Side-chain requirements of a minibinder against a DUF1703 protein

A protein surface that mixes exposed aromatic rings with charged side chains asks two things of a binder: it must cover the rings with closely fitting nonpolar groups, and it must offer the neighbouring charges partners that can replace water. The site examined here, on a DUF1703-containing protein from Thermodesulfobacteriota, posed this problem to a helical minibinder of 63 residues. All structures and binding changes were computed rather than measured, with each outcome reflecting how a structure prediction model rated the variant's interface.

The target sequence was: MLTRHDDFSLKLPNSNMQKIFAEYFNEIQNIDVSTLYQDMMQRFINQPDLPRLFADYWRLYISQLPEAIFSKVNENFYRTTFFELCSRHISKWFTWNMERSYPKGRTDLEFVGKYNEKFANLRMVIEFKYFSNTKFKAFKCKMDDFQMQENDAKQLKQYIDDIQKEWPKATIEPYLIYCFGNQGFKVFSMG

The starting binder sequence was: MTSEELIALARRTMEKVAGNPDKFFDTVYFLRAFREDLSPELYEKYHAIAEEVAEKNGYVIPN

In the starting model, the binder's first helix lay against target Phe21, Ala22 and Phe25. Its second helix ran across target Phe21, Tyr24, Ile69 and Phe77 and reached the charged Glu84 and Arg88. Each variant was made from the best design so far, called the parent, and compared with it.

The mutation Ser39→Glu, in the loop after the binder's second helix, weakened the modelled interaction. The serine had only grazed target Lys11, and the glutamate made similarly marginal contact with target Asn14. Nearby, however, binder Asp37 lost its packing and salt bridge with target Lys72. A second carboxylate may have disturbed that pairing while finding no partner of its own. Ser39 was retained.

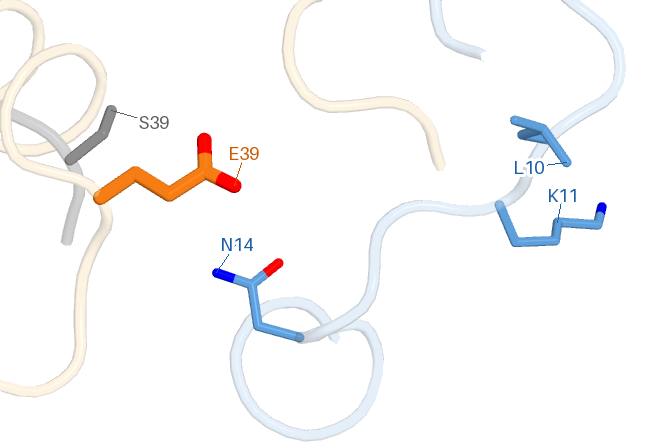
Ser39→Glu near target Leu10, Lys11 and Asn14, with the old side chain in gray, the new one in orange and target residues in blue. Dashes in these pictures mark polar contacts in a single prediction; the text counts only contacts that most of the models share.

Thr27→Ile, in the second helix, increased predicted affinity. Both residues made a backbone hydrogen bond to target Tyr24 and packed against it, but isoleucine exchanged a contact with target Phe25 for one with Ile28. Replacing a hydroxyl with a larger hydrocarbon group probably suited these nonpolar surroundings. The gain came despite lost contacts elsewhere, including a hydrogen bond from binder Thr13 to the target backbone, and this variant became the parent.

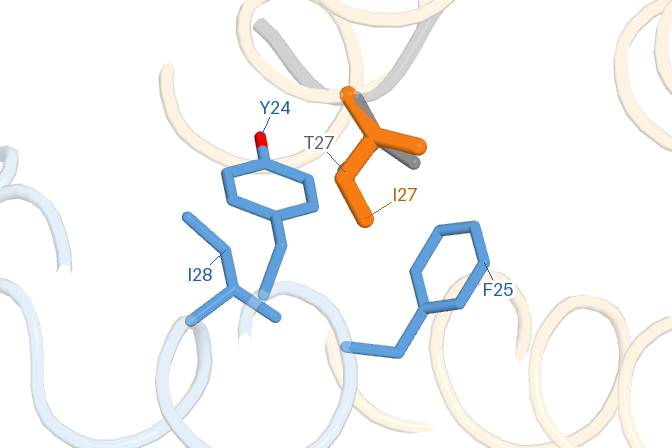
Thr27→Ile beside target Tyr24, Phe25 and Ile28.

With Ala33→Lys, further along the same helix, the modelled interaction became much weaker. The alanine methyl had rested against target Phe77 and Thr80. The lysine variant could not be placed reliably on the target, so its contacts were unknown, but a long, charged side chain plausibly had no room in so close a fit. The parent was kept.

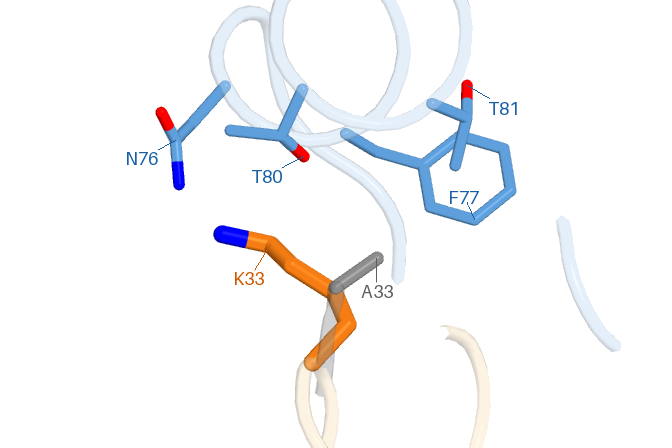
Ala33→Lys with target Asn76, Phe77, Thr80 and Thr81.

Predicted affinity fell sharply with Asp22→Leu, near the start of the second helix. The aspartate had touched target Val33 and Tyr37 and formed a salt bridge with Arg88. Leucine is similar in size but cannot pair with a charge or form side-chain hydrogen bonds, which may explain why no dependable binding arrangement emerged. The mutation was discarded.

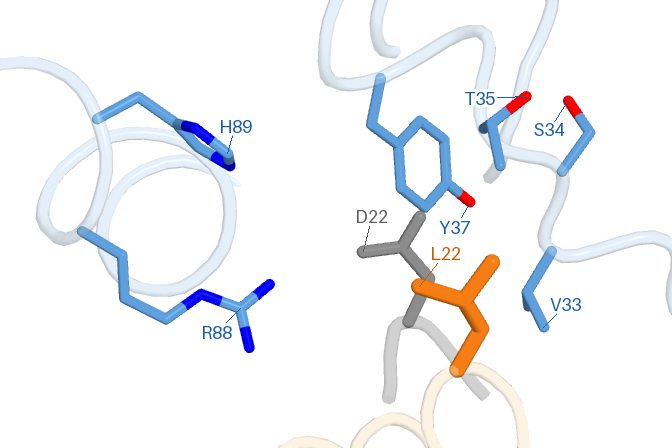
Asp22→Leu among target residues including Val33, Tyr37 and Arg88.

In the first helix, Leu9→Thr greatly weakened the modelled interaction and was also dropped. Leucine had covered target Ala22 and Phe25, whereas the position of the mutant on the target was uncertain. Threonine is shorter, more polar and less favourable in a helix, so both lost nonpolar coverage and a less stable helix were possible causes.

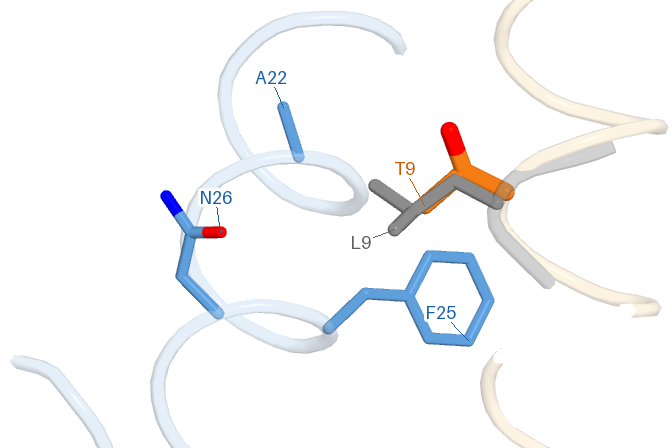
Leu9→Thr facing target Ala22, Phe25 and Asn26.

Asp22→Ser decreased predicted affinity. Serine stayed against target Val33 and hydrogen-bonded to its backbone, but gave up the Arg88 salt bridge and the Tyr37 contact. Binder Asp26 also lost its hold on target Tyr37, and new hydrogen bonds to target Tyr24 and the Ile28 backbone apparently did not compensate. A small polar residue thus seemed less damaging here than leucine, although aspartate remained preferable.

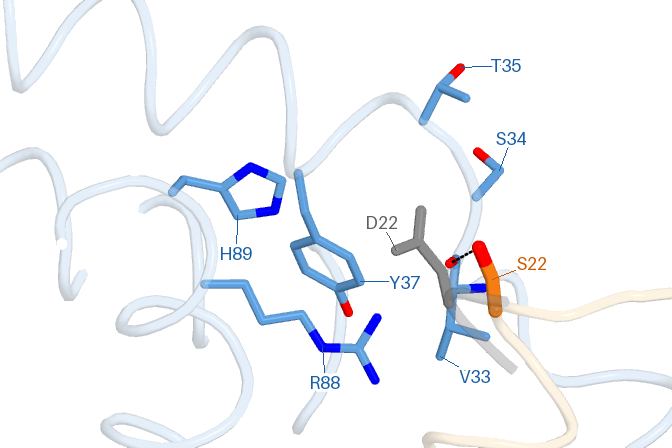
Asp22→Ser near target Val33, Ser34, Tyr37 and Arg88.

At the same position, Asp22→Tyr made the modelled interaction weaker. The ring reached target Ser34, Tyr37, Gln38 and His89, and the residue hydrogen-bonded to Gln38, yet the salt bridge was absent. All three replacements had removed the negative charge and all had fared worse, suggesting that a carboxylate near target Arg88 mattered more than broader contact. Asp22 stayed.

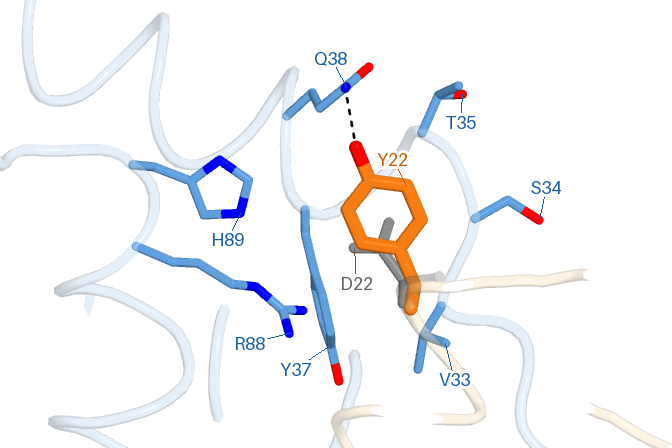
Asp22→Tyr with target residues including Ser34, Tyr37, Gln38, Arg88 and His89.

Phe30→Arg, in the middle of the second helix, caused a large decrease in predicted affinity. Phenylalanine had sat among target Phe21, Tyr24, Ile69 and Phe77, at the hydrophobic centre of the site. No trustworthy complex was obtained with arginine, presumably because burying its charge there would cost hydration without supplying a counter-charge. The parent was unchanged.

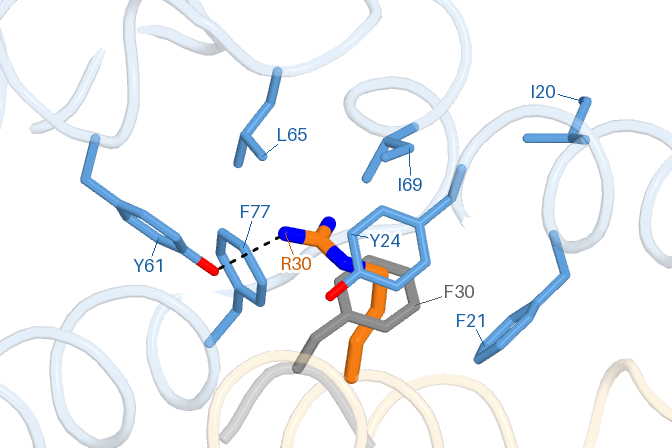
Phe30→Arg amid target residues including Phe21, Tyr24, Ile69 and Phe77.

The modelled interaction grew stronger with Ser3→Glu, at the beginning of the first helix. In the parent, serine had hydrogen-bonded to target Gln18, which the glutamate scarcely reached, while the distant binder Tyr29 gained a hydrogen bond to target Arg88. The local contacts did not explain the improvement, although glutamate is generally favourable near the amino end of a helix. Glu3 was carried forward with Ile27.

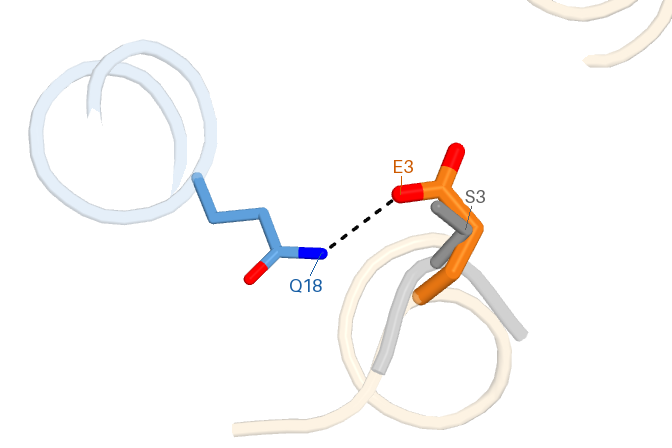
Ser3→Glu beside target Gln18.

Tyr46→Phe, in the third helix, left predicted affinity essentially unchanged. Either ring lay against target Phe21 and Phe25, implying that the hydroxyl contributed little. A few contacts shifted elsewhere, including loss of the hydrogen bond between binder Tyr29 and target Arg88, with no clear net effect. The parent kept Tyr46.

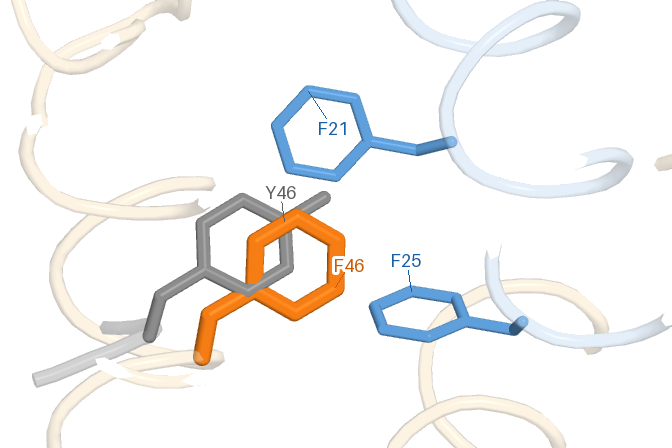
Tyr46→Phe against target Phe21 and Phe25.

Ala10→Val, in the first helix, made the modelled interaction far weaker. Valine touched target Phe25 just as alanine had, but that ring gained contacts with binder Ile27 and Leu31 and lost its contact with binder Tyr46. The branched side chain may have forced a less favourable arrangement around the ring, though these shifts alone hardly accounted for so large a loss. Alanine was retained.

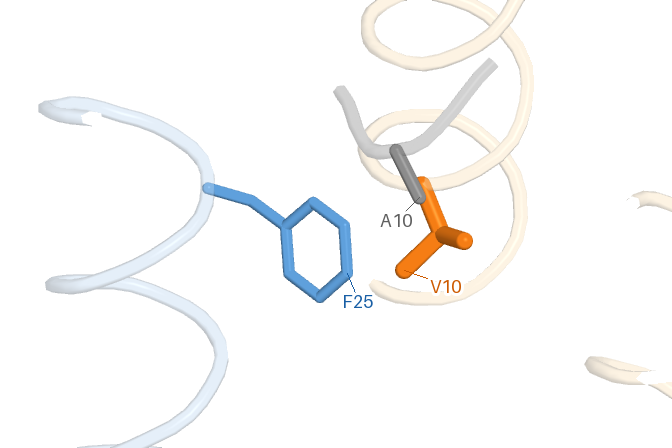
Ala10→Val next to target Phe25.

Predicted affinity increased with Tyr29→Met, in the second helix. Tyrosine had lain along target Glu84, Leu85 and Arg88, hydrogen-bonding to Arg88 and the Glu84 backbone. Methionine gave up both bonds, kept the Glu84 and Leu85 contacts, and reached target Tyr61 and Thr81. Binder Lys23 also gained a hydrogen bond to the backbone of target Gln29. The flexible, nonpolar chain probably fitted this recess better than a rigid ring, and the variant became the parent.

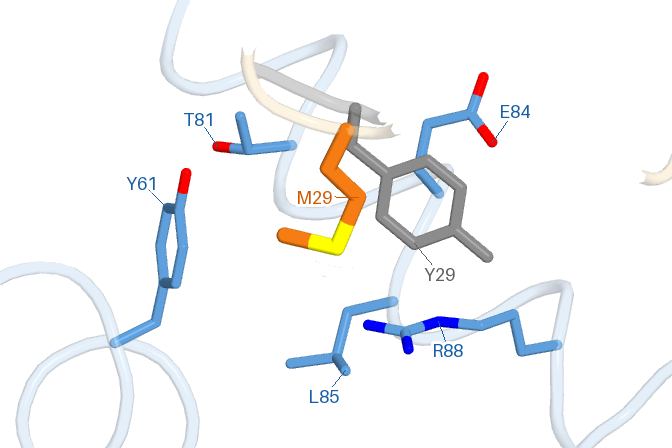
Tyr29→Met with target Tyr61, Thr81, Glu84, Leu85 and Arg88.

One helical turn away, Asp26→His weakened the modelled interaction. Aspartate had hydrogen-bonded to target Tyr37 and formed a salt bridge with Arg88. Histidine lost both, instead adding a hydrogen bond to target Tyr24 and packing against Tyr24, Ile28 and Val33 while still touching Tyr61. These contacts apparently did not repay the lost polar interactions, and the mutation was not adopted.

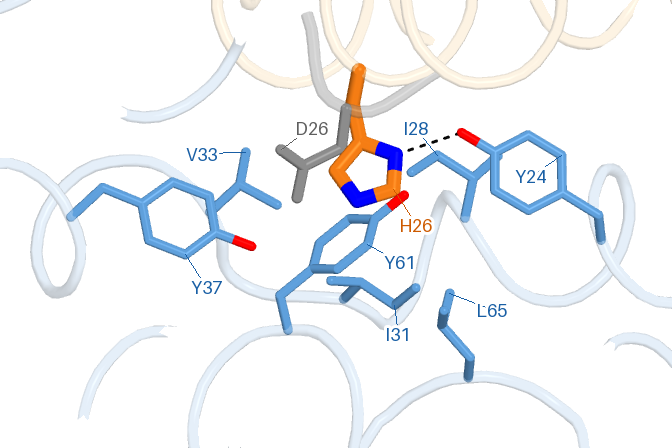
Asp26→His among target residues including Tyr24, Ile28, Val33, Tyr37 and Tyr61.

Phe30→Ala lowered predicted affinity steeply. In this parent the ring had contacted target Phe21, Tyr24 and Ile69, and without it the binder had no reliably predicted placement. Alanine introduced no charge, so together with the arginine result this pointed to a need for nonpolar bulk at the position. Phe30 was kept.

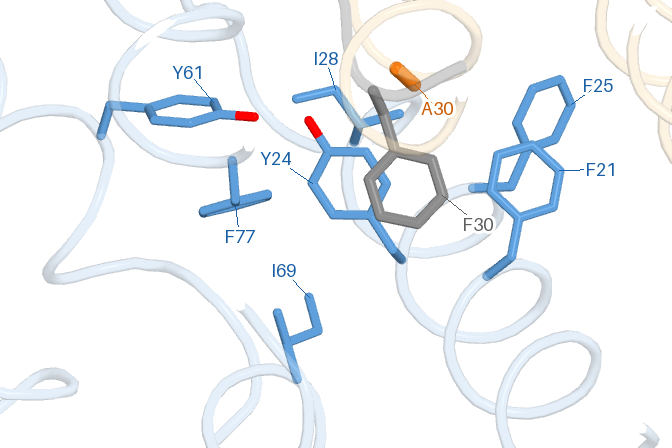
Phe30→Ala with target residues including Phe21, Tyr24, Ile69 and Phe77.

After Asp26→Tyr, the modelled interaction was about as strong as before. Tyrosine lost the salt bridge with target Arg88 but, unlike histidine, preserved a hydrogen bond to Tyr37. It also bonded to the backbone of target Leu60 and added packing against Ile28, Ile31 and Val33. These interactions may have balanced the loss of charge, but they brought no clear advantage, and Asp26 remained.

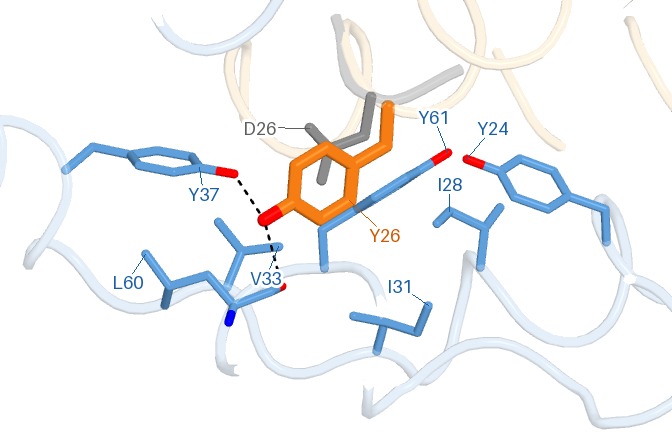
Asp26→Tyr with target Tyr24, Ile28, Ile31, Val33, Tyr37, Leu60 and Tyr61.

The best design therefore combined Ser3→Glu, Thr27→Ile and Tyr29→Met. Its modelled interaction was far stronger than that of the starting binder, and its interface was predicted with confidence.

Its sequence was: MTEEELIALARRTMEKVAGNPDKFFDIVMFLRAFREDLSPELYEKYHAIAEEVAEKNGYVIPN

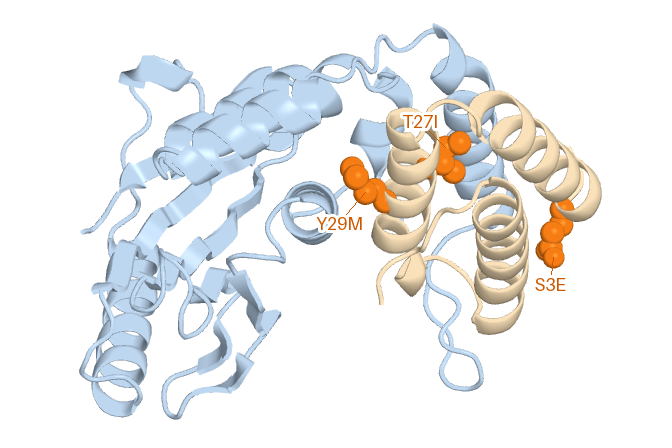
The final complex, with the target in pale blue, the binder in pale orange and the side chains that differ from the start as orange spheres.

Taken together, the predictions favoured a closely fitted nonpolar face over target Phe21, Tyr24 and Phe25. On the binder, this meant a large hydrophobic ring at position 30, leucine at 9 and isoleucine at 27, with either tyrosine or phenylalanine at 46. Binder Leu6 and Phe34 also packed broadly, but were not varied. Flexible methionine was preferred at 29, toward target Tyr61 and Leu85, and small alanines at 10 and 33, where the two proteins approached closely.

At the polar edge, the predictions favoured aspartate at binder position 22, near target Arg88, although in the final model the salt bridge to that residue came from Asp26. Position 26 accepted aspartate or tyrosine, both of which hydrogen-bonded to target Tyr37, and glutamate was preferred to serine at 3 for reasons that remained unclear. The changes to avoid were shrinking or charging Phe30, putting a short polar residue at 9, crowding the two alanine positions, removing the charge at 22, and introducing histidine at 26 or glutamate at 39.